# Fitting a nanobody to a DUF4304 domain-containing protein

A binder for this site on an actinomycete DUF4304 domain-containing protein has to satisfy two kinds of chemistry. The largely helical surface offers nonpolar glycine, alanine, valine and leucine, alongside charged arginine, aspartate and glutamate. Covering nonpolar groups releases water favorably, but burying a charge is costly unless it finds a polar partner.

Target sequence: MTRRAPWRAPAWFARPAPRILFLRRLADCGIQIREVRVPFRRYRGGFAFAIRLDVADLPVQTITIVFSLACPESPHVYTDGPSDSPHRYSDGALCMWYPADPGERRWNRSDGAPALLGHIVAHLLREEWWRRTGEWPGCEVIHA

Starting nanobody: EVQLVESGGGLVQAGGSLRLSCVASGIIISKNLMAWYRQPPGNERDWVATIYGTMTVYADSVKGRFTVSRDNAKNTLYLQMNSLEPEDTATYYCWDYLSYIWGQGTLVTVSS

All structures and binding effects here are computed estimates, and none has been tested by experiment. Residues are numbered sequentially along each chain, without an antibody numbering scheme. Each mutant is made from the running best, initially the starting nanobody, and compared with it. Changes are always in the binder, whose three binding loops are called CDR1, CDR2 and CDR3.

## Mutant 1

Problem: Would changing Gly26 to Ser, Met55 to Leu and Leu98 to Lys hurt how the binder sticks?

Solution: Yes, it is predicted to hurt. Originally, Gly26 in CDR1 grazes target His143, Met55 in CDR2 rests on target Val121, and Leu98 in CDR3 lies against target Ala122, Arg126 and Ile142. The mutant has no reliable modeled placement. A positive lysine beside that arginine is a plausible liability, but the three effects cannot be separated.

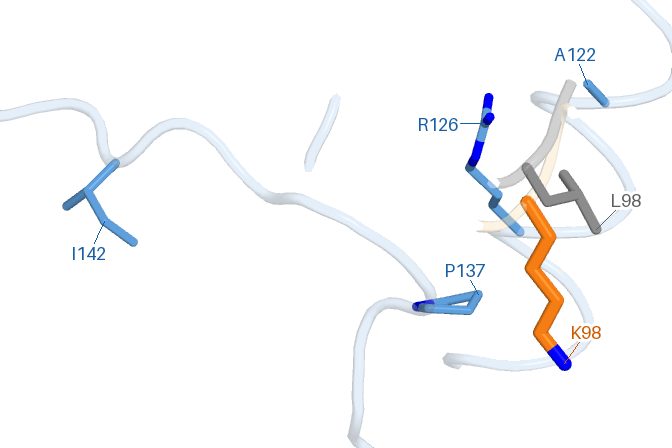
Leu98 to Lys, with the old side chain gray, the new one orange, and target Ala122, Arg126, Pro137 and Ile142 blue. Each close-up shows one of several predicted models, with close polar atoms joined by dashes; the text follows the consensus of the predictions, so the two can differ.

## Mutant 2

Problem: Before Tyr52 to Gln goes on the order sheet, does it hurt binding?

Solution: Yes, predicted binding suffers. Tyr52 in CDR2 touches target Val55 and Leu125 while hydrogen bonding to target Asp57. With glutamine, the binder's position becomes uncertain. Glutamine can form hydrogen bonds, but probably cannot replace the ring's broad nonpolar contact.

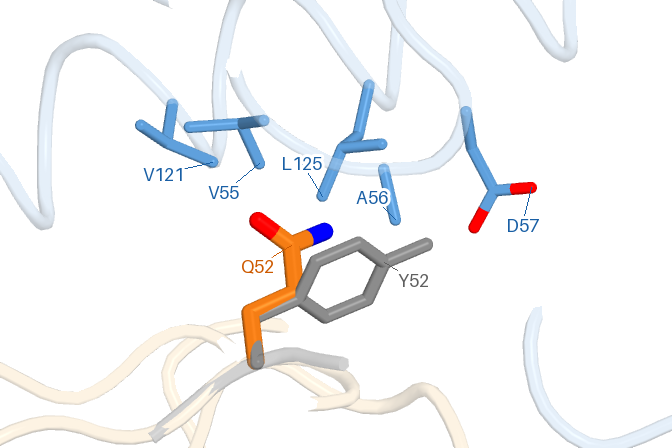
Tyr52 to Gln, overlaid on the earlier pose near target Val55, Asp57 and Leu125.

## Mutant 3

Problem: If we change Val57 to Ala, does the binder hold on any differently?

Solution: Yes, it is expected to lose some hold. Val57 in CDR2 sits against target Cys29, and the alanine mutant finds no convincing fit. Removing two methyl groups likely leaves the side chain too short to cover this nonpolar spot.

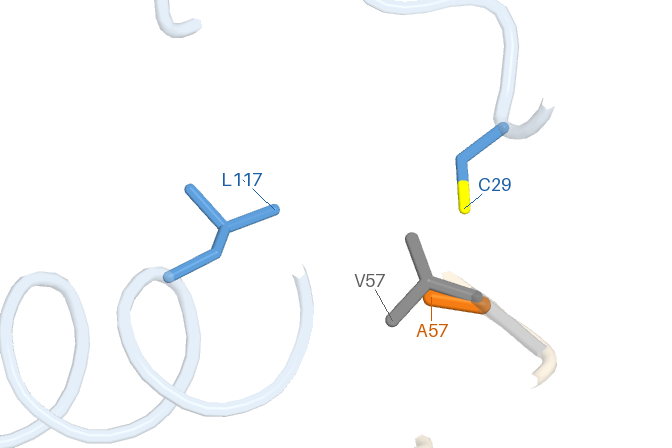
Val57 to Ala, overlaid on the earlier pose near target Cys29 and Leu117.

## Mutant 4

Problem: Would changing Ile29 to Val, Met34 to Leu and Val57 to Ile hurt binding?

Solution: No, it is actually predicted to help. Binder Ile57 keeps valine's contact with target Cys29 and also reaches target Pro114 and Leu117. Positions 29 and 34 in CDR1 make no steady target contact before or after. Extra nonpolar reach at position 57 would fit the alanine result, although the other two changes may contribute. All three carry forward in the new running best.

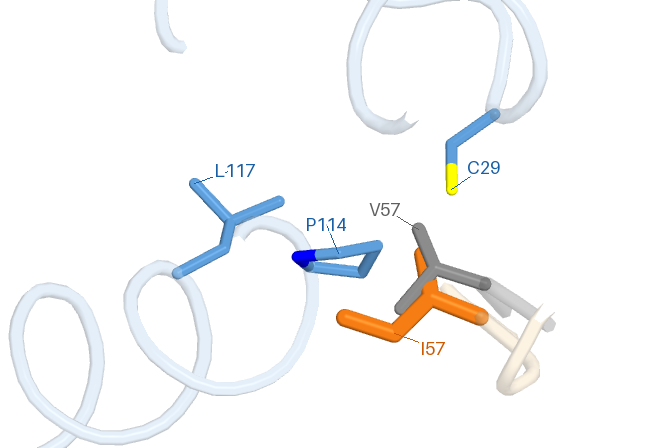
Val57 to Ile beside target Cys29, Pro114 and Leu117.

## Mutant 5

Problem: Before we order Tyr100 to Asp, does it hurt binding?

Solution: Yes, predicted binding suffers badly. Tyr100 in CDR3 lies against target Arg105, Arg126 and Gly138, and hydrogen bonds to that same Arg126. The aspartate mutant cannot be placed with confidence. A negative charge looks attractive between two arginines, but a short carboxylate apparently cannot substitute for a flat ring against their side chains.

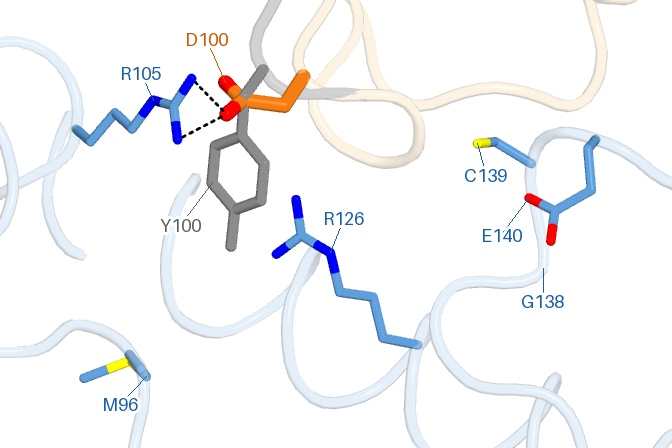
Tyr100 to Asp beside target Arg105, Arg126 and Gly138.

## Mutant 6

Problem: If we change Tyr100 to His, does the binder's grip differ?

Solution: Yes, the modeled grip weakens. Histidine keeps the contacts with target Arg105 and Arg126, including the hydrogen bond, but loses target Gly138. The backbone of binder Leu98 also gains a hydrogen bond to target Arg126. The smaller ring may fill the space less well, a loss that the added bond does not seem to repay.

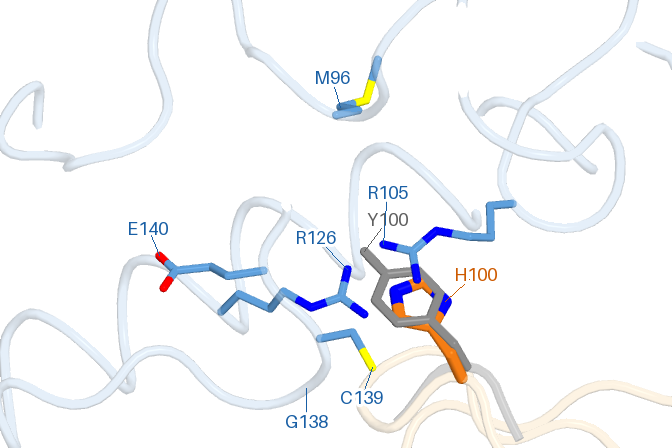
Tyr100 to His beside target Arg105, Arg126 and Gly138.

## Mutant 7

Problem: Would Leu98 to Tyr hurt how the binder sticks?

Solution: Yes, it is predicted to hurt a great deal. Leu98 nestles against target Ala122 and Arg126, whereas tyrosine leaves no dependable bound arrangement. Its longer, rigid side chain may be difficult to accommodate so close to the target helix.

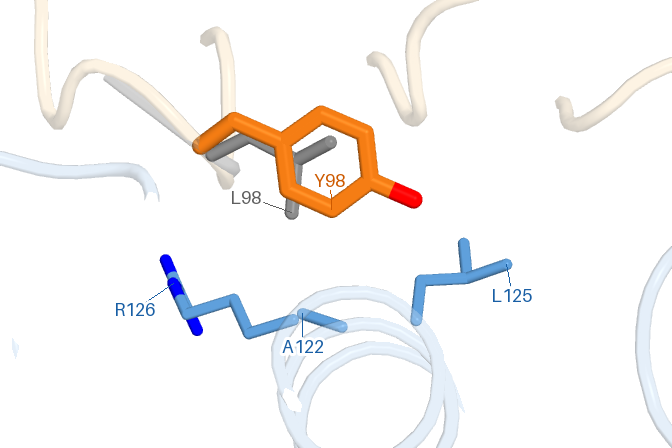
Leu98 to Tyr, overlaid on the earlier pose near target Ala122, Leu125 and Arg126.

## Mutant 8

Problem: Before Tyr58 to Val, Trp95 to His and Tyr100 to Lys go on the order sheet together, do they hurt binding?

Solution: Yes, computed binding suffers severely. In the running best, Tyr58 in CDR2 only brushes target Cys29 and Pro114, Trp95 in CDR3 has no steady contact, and Tyr100 engages target Arg105 and Arg126. The mutant's placement is unresolved. Lysine removes the ring and brings positive charge toward the arginines, a likely problem, though shrinking the other two aromatics could also matter.

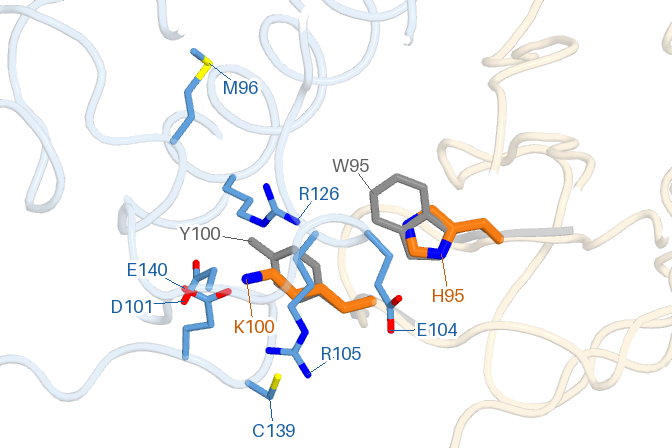
Tyr100 to Lys and Trp95 to His, overlaid on the earlier pose near target Glu104, Arg105 and Arg126.

## Mutant 9

Problem: If we change Leu33 to Gly, does the binder hold on any differently?

Solution: Yes, it is expected to lose much of its hold. Leu33 in CDR1 covers target Val121 and Ala122, and no trustworthy complex emerges with glycine. Removing the side chain probably uncovers this nonpolar patch and may also loosen the loop.

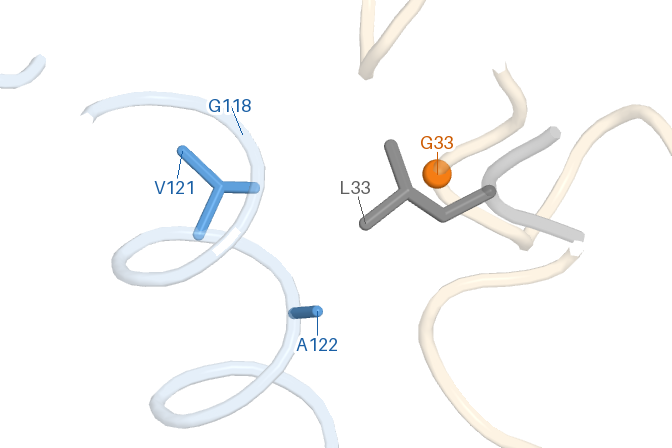
Leu33 to Gly beside target Gly118, Val121 and Ala122.

## Mutant 10

Problem: Would Leu98 to Pro hurt binding?

Solution: Yes, the predicted harm is large. Leucine's contacts with target Ala122 and Arg126 give way to an uncertain interface. Proline has less reach, restricts the backbone and lacks an amide hydrogen, so it may both reduce packing and distort CDR3.

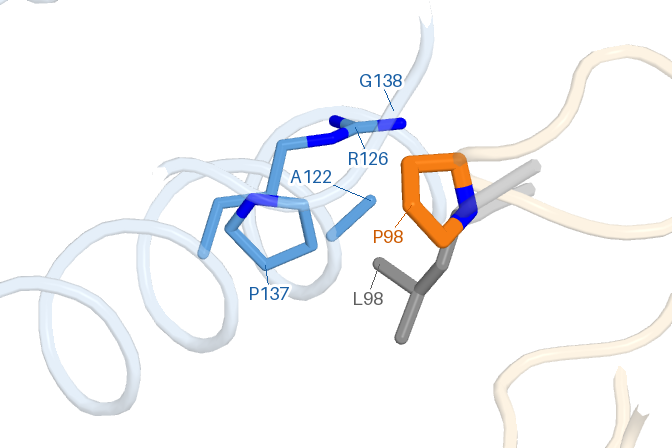
Leu98 to Pro, overlaid on the earlier pose near target Ala122 and Arg126.

## Mutant 11

Problem: Before we order Tyr97 to Arg, does it hurt binding?

Solution: Yes, modeled binding suffers. Tyr97 in CDR3 lies across target Gly118, His119 and Ala122, while its backbone hydrogen bonds to target Arg126. The arginine mutant settles into no clear position. The shallow surface left by glycine and alanine likely suits a ring better than a flexible, charged chain.

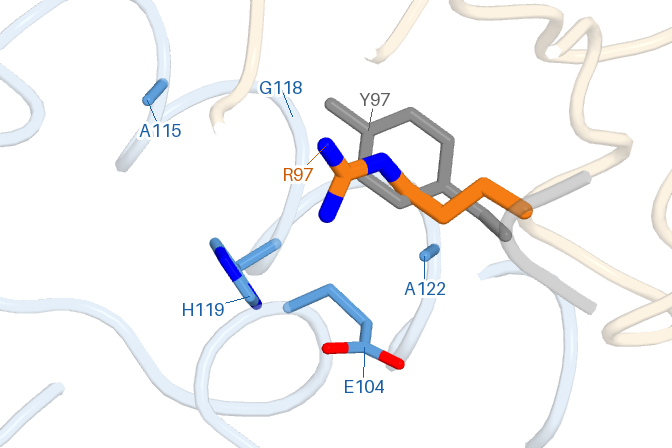
Tyr97 to Arg beside target Gly118, His119 and Ala122.

## Mutant 12

Problem: If we change Thr50 to Ser, does the binder's grip differ?

Solution: Yes, its predicted grip is far weaker. Thr50 in CDR2 has no steady target contact, yet the serine mutant lacks a reliable fit. Contacts do not explain this result. Threonine's extra methyl group may support neighboring binder residues.

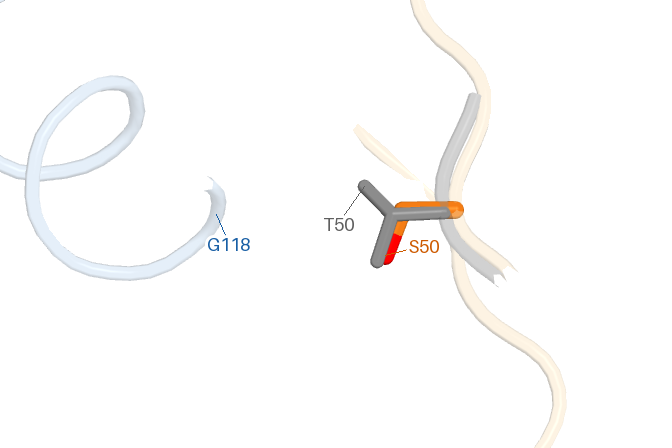
Thr50 to Ser, overlaid on the earlier pose near target Gly118.

## Mutant 13

Problem: Would Tyr100 to Phe hurt how the binder sticks?

Solution: Yes, it is predicted to hurt. Tyrosine offers target Arg126 both packing and a hydrogen bond, while phenylalanine, lacking only the hydroxyl, leaves the bound arrangement in doubt. Together with the aspartate and histidine mutants, this suggests that the position needs both a sizable ring and a polar group.

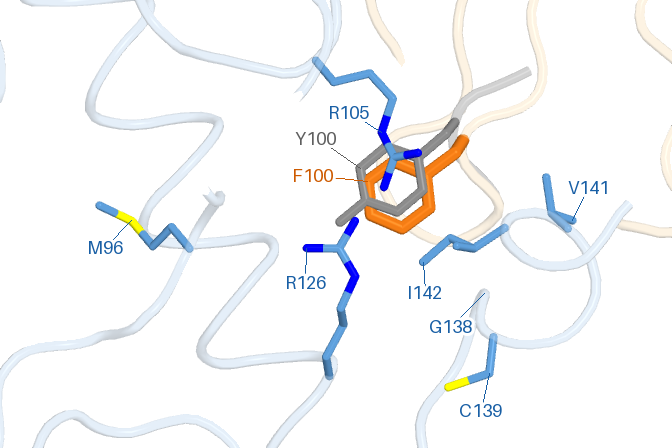
Tyr100 to Phe beside target Met96, Arg105 and Arg126.

## Mutant 14

Problem: Before Asn32 to Ala goes on the order sheet, does it hurt binding?

Solution: No, predicted binding actually improves. Neither residue at this CDR1 position touches the target consistently, so contacts offer no explanation. Alanine might favor a loop shape that presents neighboring binder Leu33 well. The change joins the running best.

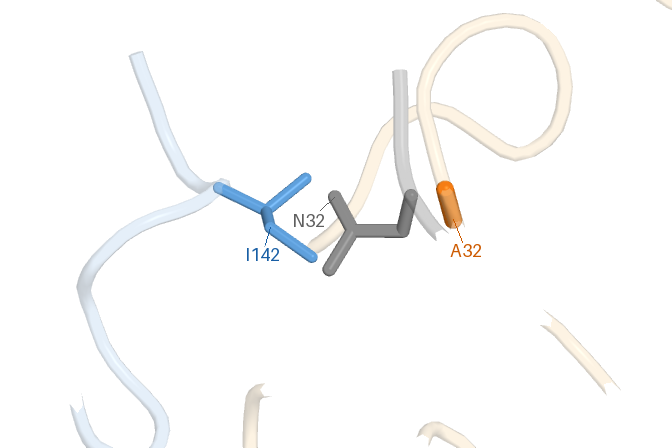
Asn32 to Ala, shown with target Ile142.

## Mutant 15

Problem: If we change Ser99 to Asn, does the binder hold on any differently?

Solution: Yes, it is expected to hold on better. Ser99 in CDR3 skims target Gly138, whereas asparagine has no steady contact. Elsewhere, binder Glu44 gains a hydrogen bond to target Ser110, and binder Tyr97 gains one to the backbone of target Ala115. Binder Leu98 stops packing against target Arg126. The benefit seems indirect, perhaps a shift in how the binder sits. The change joins the running best.

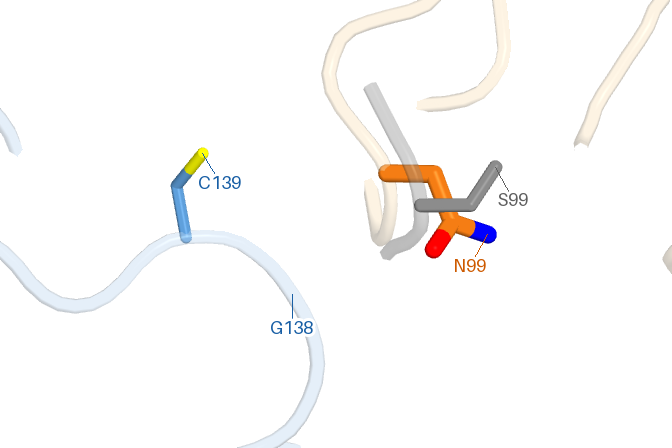
Ser99 to Asn, shown with target Gly138 and Cys139.

## The resulting design

Mutant 15 is the best overall, with far better predicted binding than the start and a confidently modeled interface. It carries Ile29 to Val, Asn32 to Ala, Met34 to Leu, Val57 to Ile and Ser99 to Asn.

Final sequence: EVQLVESGGGLVQAGGSLRLSCVASGIIVSKALLAWYRQPPGNERDWVATIYGTMTIYADSVKGRFTVSRDNAKNTLYLQMNSLEPEDTATYYCWDYLNYIWGQGTLVTVSS

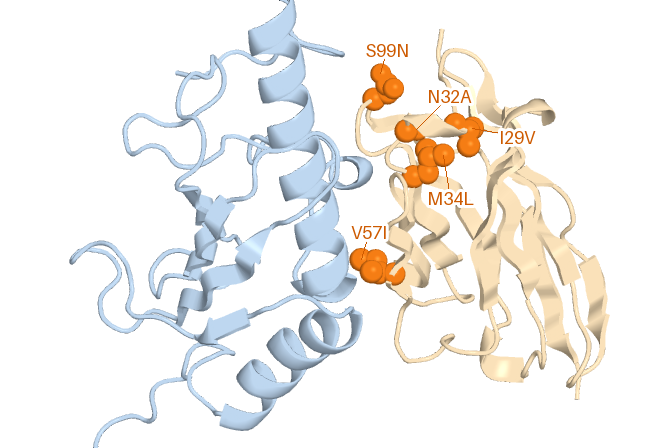
The whole final complex, with the target pale blue, the binder pale orange and side chains that differ from the start as orange spheres.

## What this target wants from a binder

The predictions favor aliphatic side chains over the target's nonpolar patches. Binder Leu33 covers target Val121 and Ala122, binder Leu98 meets target Ala122 and Leu125, and binder Ile57 meets target Cys29, though isoleucine's benefit is never tested alone.

They also favor three binder tyrosines that combine ring packing with hydrogen bonding: Tyr52 by target Val55, Asp57 and Leu125, Tyr97 by target Ala115, Gly118 and His119, and Tyr100 against target Arg105 and Arg126.

The binder's framework adds contacts that no mutant probes. Its Trp47 rests on target Pro114 and Ala115, its Trp102 meets target Glu104, and its Glu44 and Lys63 supply hydrogen bonds. Binder Asp60, initially paired with target Arg25, ends near the like charge of target Asp28, a possible weak spot.

The predictions argue against shrinking binder positions 33 and 57, replacing the three tyrosines, or putting tyrosine or proline at position 98. They also favor Thr50, Ala32 and Asn99 in the binder, so a position without steady target contact should not be assumed free to vary.